# Substitutions in a nanobody against a TlpA family reductase

The target was a TlpA family protein disulfide reductase from Sedimenticola.

Target sequence: MRRWLWSWLLPLLLLTACDSAQAPLTIGQPVPAVQLERFAGGQLQFPDAYQGRVVLIHFWADWCALCRDELQESEPLHRRYHDQGLAVLAINMQQSRDTVADYLSRLAISYPVLLDGEGEMAQRYGVSALPLVYLLDRQGRLHTRMLGGASATQLEQIVKQLL

Starting nanobody, numbered sequentially: QVQLVESGGGMVQPGGSLRLSCAASGFTFKSYLFSWVRRAPGKGPEWVSTINPKGSATSYADSVKGRFTISRDNAKNTLYLQMNSLKPEDTALYYCATTKKHSDEPWEHWGQGTQVTVSS

This is the structural model for those sequences.
């Protein structure tokens, strides 16, 4: 008689707690709306604040060995294409304002720096490793995802296609 | 009142050198990113170079990399551009410009420019 074995197998429907990072965004789809803090002060609604612009996003942190050169190499792109509709953004992954300020003091970049202090952007955009670059088209759709580094030449070619 | 005054332009033969200066007044010079921007005859503005407030990091347009050097003297409130191995394509009106750090606005203030002419 096997009636007693089934009564003890029921209790664990509570194991569905997901602890995984969000999946990467899908190419061609609109990116999720998030609110971000500007390093320079104030807040913005992303991507709406950049509506109609091609958006080049650098996700970075101070522990990311390759991020420094990638951020610096995007200054020429920002300068050359800003008036043609390019927005270059550096989004810091959950570090303090003091850490970000110290890091930026060693760079010659002028484009906006945004803060993901609450981790909402990292979670919703699937940011789990750095360096990571997203390129958005003028309609706020993800066009390009580059994990593990991107050359300025590669980025410029894609930016020119999207402008 | 914010003022930026460029100087040091002139005529030079190809392969020559010039040093441009930009004197700044009316604001806290050491707190600003500075850039050189040039405008060739019949063309729009072209970014040349940027330097951070400390002078510890720089960026250059590919067309000038290795030939031009941006620098600053925060004690004298002066920005410099050393231009070596000058080419006819470098002929332009050169401006110094400031921007707010990490802002959506690319430029905040600029001067009236100094003319550089490289003639063969």
């Amino acid at each position: 008689m096997r009636r007693w074995l089934w009564s003890w197998l029921l209790p664990l429907l509570l194991l569905t707690a997901c602890d995984s990072a969000q999946a990467p965004l899908t190419i061609g789809q609109p990116v999720p709306a998030v609110q971000l803090e500007r390093f320079a002060g104030g807040q913005l609604q992303f991507p709406d604040a950049y509506q109609g612009r091609v958006v080049l996003i650098h996700f970075w942190a101070d522990w990311c060995a390759l991020c420094r050169d990638e951020l610096q190499e995007s200054e020429p792109l920002h300068r050359r294409y800003h008036d043609q509709g390019l927005a270059v953004l550096a989004i810091n992954m959950q570090q303090s304002r003091d850490t970000v300020a110290d890091y930026l003091s060693r760079l010659a970049i002028s484009y906006p720096v945004l803060l993901d202090g609450e981790g909402e952007m990292a979670q919703r955009y699937g940011v789990s490793a750095l360096p990571l670059v997203y390129l958005l088209d003028r309609q706020g759709r993800l066009h390009t995802r580059m994990l593990g580094g991107a050359s300025a030449t590669q980025l410029e070619q894609i930016v020119k296609q999207l402008l | 009142q914010v003022q930026l005054v460029e100087s040091g332009g002139g005529m030079v033969q190809p392969g020559g050198s010039l040093r441009l200066s930009c004197a700044a007044s009316g604001f806290t010079f050491k707190s600003y990113l500075f850039s050189w921007v040039r405008r060739a005859p019949g063309k729009g503005p072209e970014w040349v170079s940027t330097i951070n407030p400390k002078g510890s990091a720089t960026s250059y347009a590919d067309s000038v990399k290795g030939r031009f050097t941006i620098s600053r003297d925060n004690a004298k409130n002066t920005l410099y551009l050393q231009m070596n191995s000058l080419k006819p394509e470098d002929t332009a009106l050169y401006y110094c410009a400031t921007t707010k750090k990490h802002s959506d606005e690319p430029w905040e203030h600029w001067g009236q420019g100094t003319q550089v002419t490289v003639s063969s």

All structures and outcomes were computed rather than measured, with each effect derived by comparing predicted interfaces.

## The CDR2 and CDR3 contacts

Round 1 made N52L in the starting design, the first reference. Binder N52 had hydrogen-bonded to the backbone of target S105 and L107 and packed against L107 and A108. The variant was predicted to bind far less strongly. It could not be placed reliably, probably because leucine's side chain cannot form those bonds.

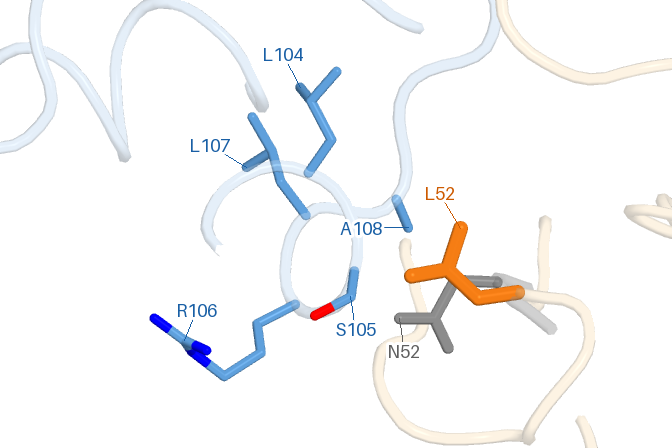
N52L beside target S105, L107 and A108, with the old side chain gray, the new one orange and target residues blue. The close-ups each come from a single predicted structure, whose polar contacts are dashed; only those that persist from model to model count as bonds in the text.

Round 2 combined N52D, at the same backbone contact, with K54H, where lysine had no steady partner. Predicted binding declined. D52 lay against target R106, L107 and A108 without hydrogen bonds, and H54 met target S105. Aspartate lacks asparagine's hydrogen-bond donor, a plausible cause, though neither substitution was isolated.

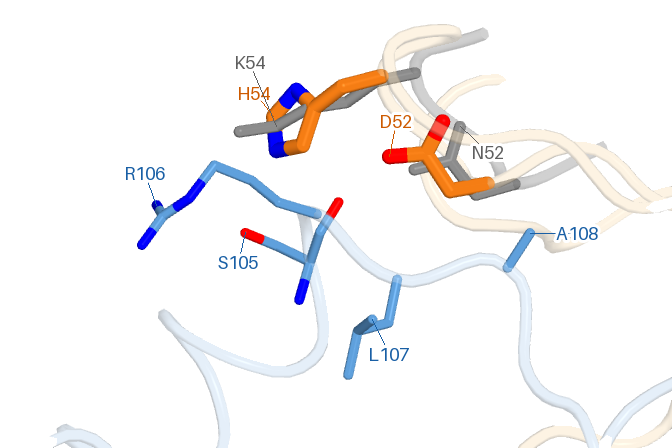
N52D and K54H beside target S105 to A108.

Round 3 paired K100N with D104I in CDR3. K100 had grazed target S110, whereas D104 had formed a salt bridge with target R38 and hydrogen bonds with Y50 and H82. The variant performed far worse in the prediction, and its placement was uncertain. Loss of the carboxylate seemed the likelier cause.

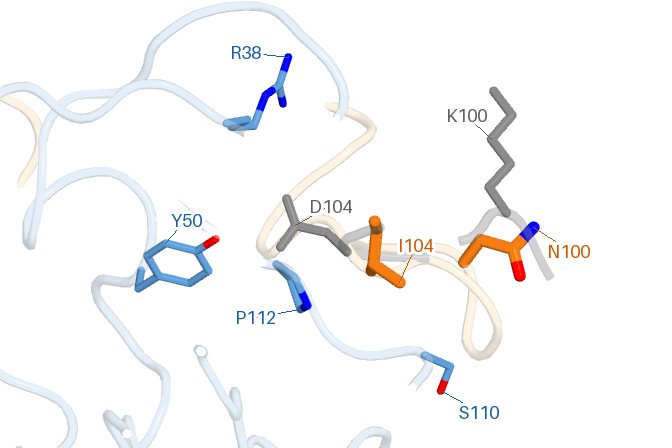
K100N and D104I with target R38, Y50, S110 and P112.

Round 4 made T50S and S59D. Binder T50 had brushed target E75, R79 and A108, and S59 had rested against E75. Modelled binding was much weaker, with no dependable binding geometry. D59 may have repelled the acidic E75, although T50S could have contributed.

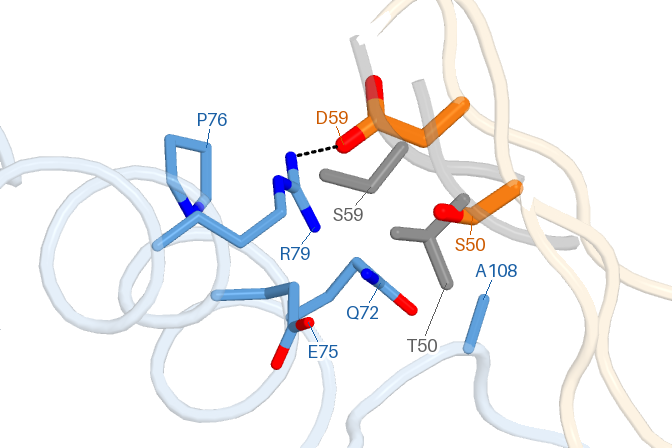
T50S and S59D with target E75, R79 and A108.

Round 5 tested H102R. The histidine had nestled among target F39, L104, I109 and V113, its backbone bonded to that of S110. With arginine there, predicted binding declined sharply. No reliable complex emerged, suggesting that this hydrophobic patch accommodated a long, charged side chain poorly.

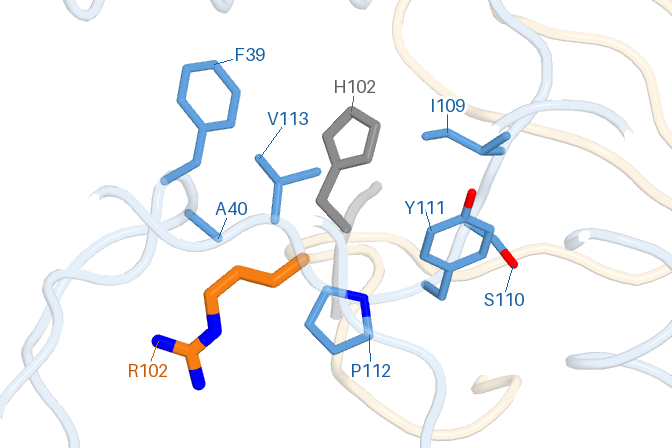
H102R overlaid on the reference's pose, with target F39, I109, S110 and V113.

Round 6 combined T99H and P106Y. T99 had leaned on target R79, while P106 had made a backbone hydrogen bond to R79 and touched target H82. The variant was predicted to perform far worse and had no well-defined placement. Either larger side chain might have crowded this target helix.

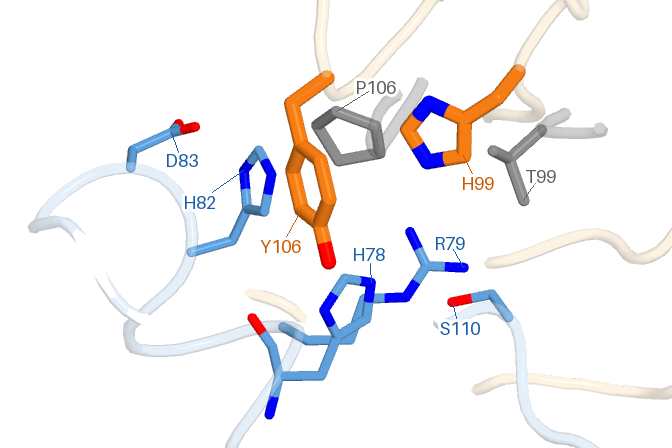
T99H and P106Y overlaid on the reference's pose, with target R79 and H82.

## CDR1 and the edge of CDR2

Round 7 introduced F34M and S56N, still into the starting design. F34 had lacked a steady target contact, and S56 had only skimmed target S105 and R106. The variant was predicted to bind more strongly and became the reference. Neither position changed its contacts, but hydrogen bonds appeared from binder T50 to target R79 and from binder K54 to target S105. One or both substitutions may have adjusted how the loops sat.

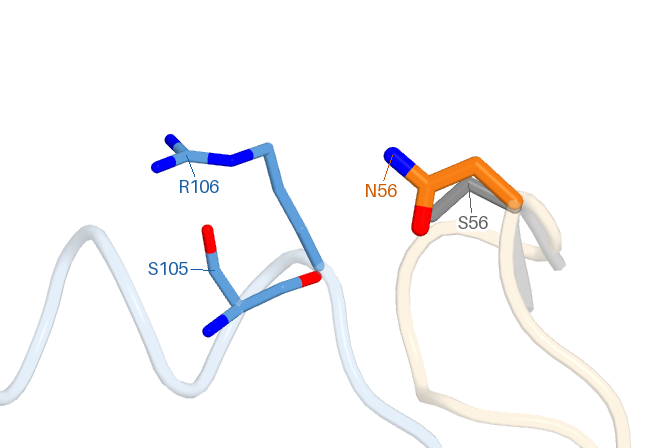
S56N beside target S105 and R106.

## The middle of CDR3

Round 8 made H102Y, replacing the ring that lay among target F39, L104, I109 and V113. Predicted binding improved, and the substitution was carried forward. Tyrosine kept the same partners and the backbone bond to target S110. Its larger aromatic ring probably filled the hydrophobic patch more fully.

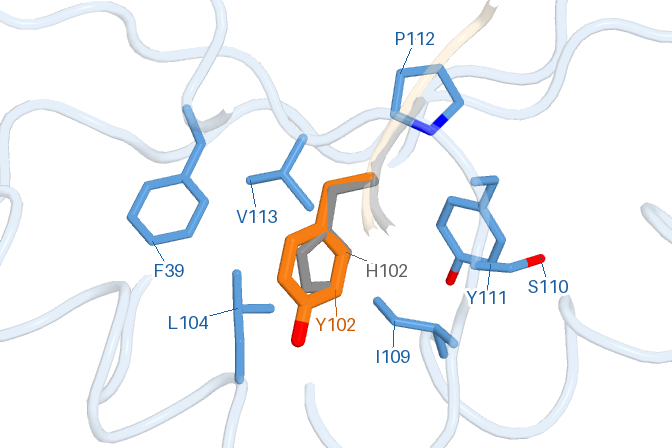
H102Y among target F39, L104, I109 and V113.

Round 9 tested D104Q, at the aspartate that had engaged target R38 and Y50. The variant performed far worse than the reference in the prediction. Q104 contacted target H82 instead, and binder Y102 lost touch with target I109. The longer, neutral side chain apparently could not make up for the salt bridge and the bond to Y50.

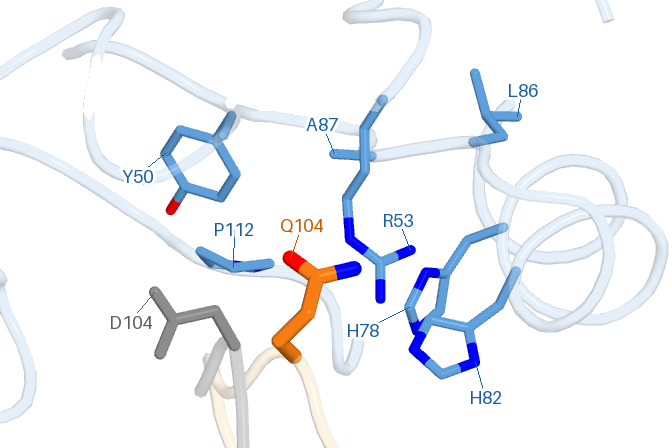
D104Q with target Y50, H78 and H82.

## The rim and the CDR3 backbone

Round 10 made N56F, where asparagine had lightly touched target S105 and R106. Predicted binding was about as strong as before, and the reference was kept. F56 packed against R106, but binder N52 lost its bond to target L107, and binder A57 parted from target A108. Gains and losses may have cancelled.

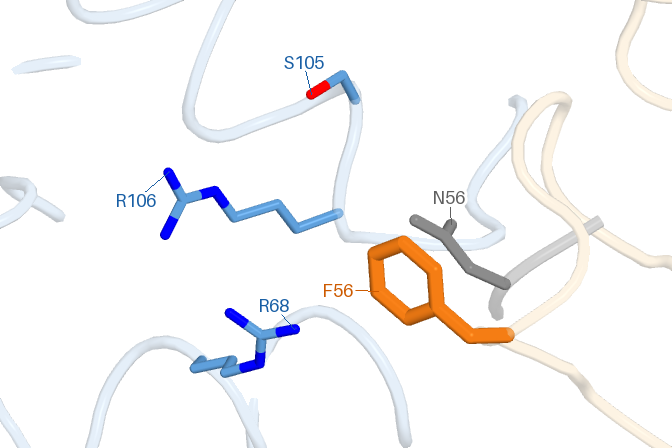
N56F with target R68, S105 and R106.

Round 11 introduced E105N at a CDR3 position with no steady target partner. Predicted binding improved, and this variant became the reference. N105 had no steady partner either, so the contacts did not explain the gain.

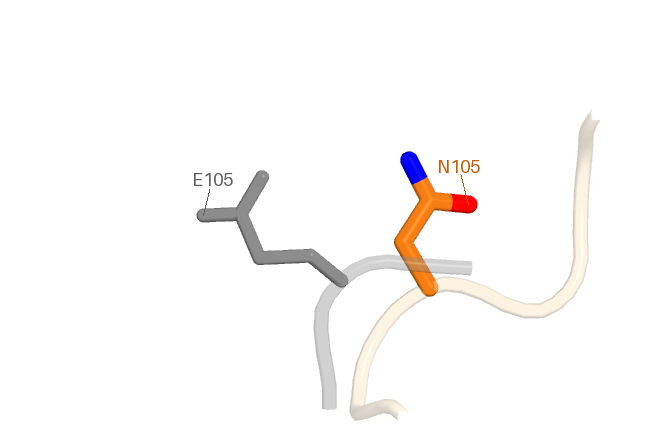
E105N, with no target residue near enough to be drawn.

Round 12 tested K54G, removing a lysine that had hydrogen-bonded to target S105. The variant was predicted to perform on par with the reference and was not adopted. Glycine made no steady contact, which suggested that the bond contributed little.

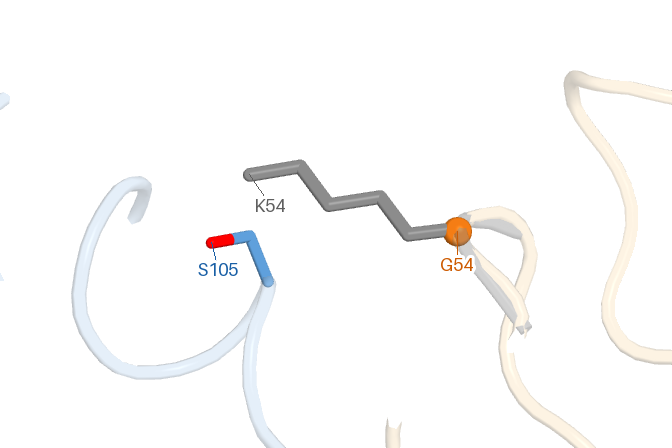
K54G beside target S105.

Round 13 made S103N, where the binder's backbone had paired with that of target S110. The variant was expected to bind about equally well, so serine stayed. N103 preserved the pairing, as befitted a bond made by main-chain atoms.

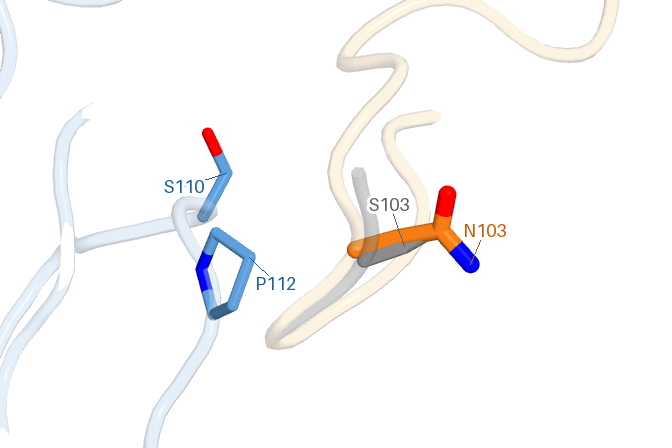
S103N with target S110 and P112.

## The target's L107 loop and R79 helix

Round 14 combined N52I and P106H. N52 had bonded to the target backbone at S105 and L107, and P106 had rested on target H82. Computed binding declined steeply, leaving no trustworthy placement. Isoleucine's inability to replace those bonds, the loss of proline's rigidity, or both could have been responsible.

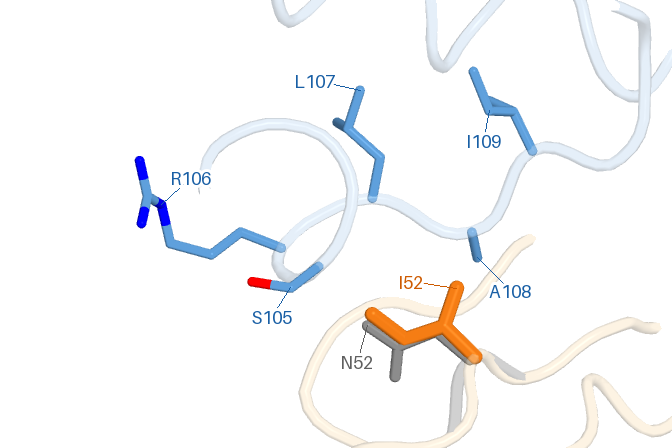
N52I overlaid on the reference's pose, with target S105 to I109.

Round 15 paired N52F, at that same asparagine, with K101P, where lysine had grazed target S110. The variant was predicted to perform far worse. F52 lay against target E75, A108, I109 and S110 without hydrogen bonds, and binder A57 lost its packing on target L107 and A108. New contacts, including some in CDR3, apparently failed to compensate, though the proline's share was unresolved.

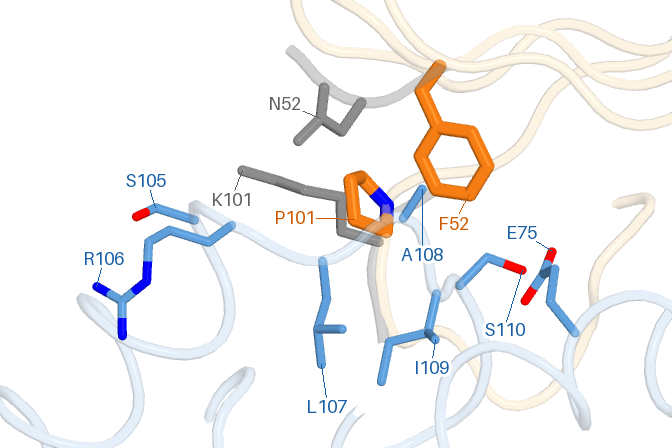
N52F and K101P with target E75 and S105 to S110.

Round 16 made S35G and P106T. In the reference, S35 had hydrogen-bonded to target R79 and P106 had touched target H82. Modelled binding was far weaker. T106 still met H82, but G35 made no steady contact, and binder T50 also lost its bond to R79. The cost may have come from those two bonds, a more flexible CDR3, or both.

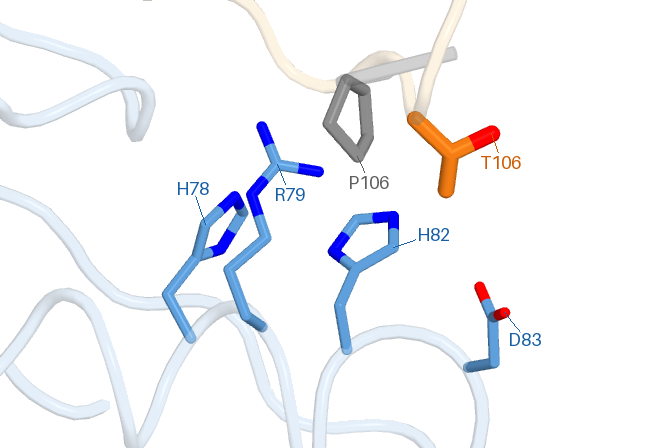
P106T with target H78, R79, H82 and D83.

## The target surface around F39 and R38

Round 17 tested Y102A, removing the ring that had packed against target F39, L104 and V113. Predicted binding fell sharply. Alanine only brushed target A40 and S110, while binder S103 lost its backbone bond to S110 and binder D104 lost contact with target Y50. The ring therefore seemed to hold its neighbours in place as well.

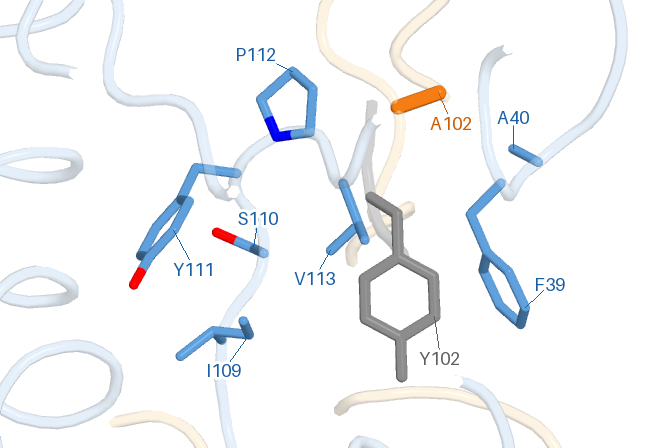
Y102A with target F39, A40, S110 and V113.

Round 18 made D104N, at the residue that had paired with target R38 and bonded to Y50 and H82. The variant performed far worse in the prediction and could not be positioned with confidence. Because asparagine nearly matches aspartate in size, the result pointed to a need for the charged carboxylate.

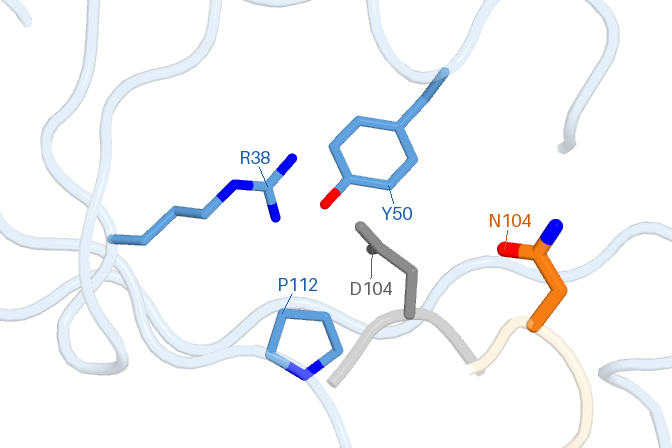
D104N overlaid on the reference's pose, with target R38, Y50 and P112.

## The whole interface

The best design was the reference set in round 11, carrying F34M, S56N, H102Y and E105N. Its interface was confidently modelled, and its predicted binding was far better than that of the starting design.

Final sequence: QVQLVESGGGMVQPGGSLRLSCAASGFTFKSYLMSWVRRAPGKGPEWVSTINPKGNATSYADSVKGRFTISRDNAKNTLYLQMNSLKPEDTALYYCATTKKYSDNPWEHWGQGTQVTVSS

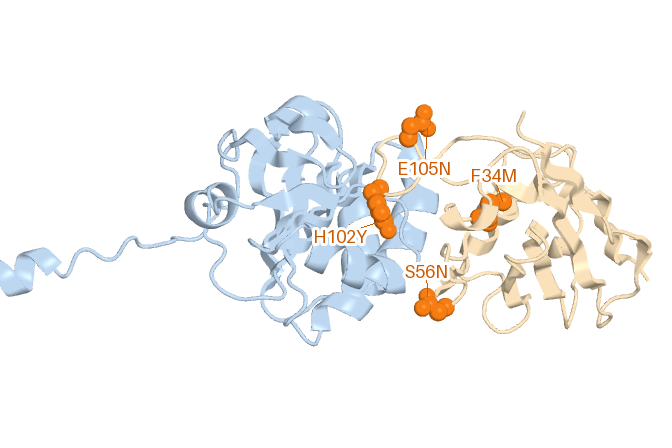
The final complex, with the target pale blue, the binder pale orange and side chains differing from the start as orange spheres.

The predictions favored three anchors on the binder. Position 102 needed an aromatic ring for the hydrophobic patch of target F39, L104 and V113, with tyrosine the best of those tried. Position 104 needed aspartate for target R38 and Y50. Position 52 needed asparagine, whose small amide could bond to the target backbone at S105 and L107. Around these anchors, the small hydroxyl side chains of binder S35, T50 and T99 bonded to target R79, and binder P106 rested on target H82, although these four positions were changed only in double substitutions. Binder positions 54, 56 and 103 were more tolerant.

The predictions disfavored hydrophobic residues at binder position 52, arginine or alanine at 102, and even close neutral analogues of aspartate at 104. Less certainly, they argued against replacing binder P106 or placing an acidic side chain beside target E75.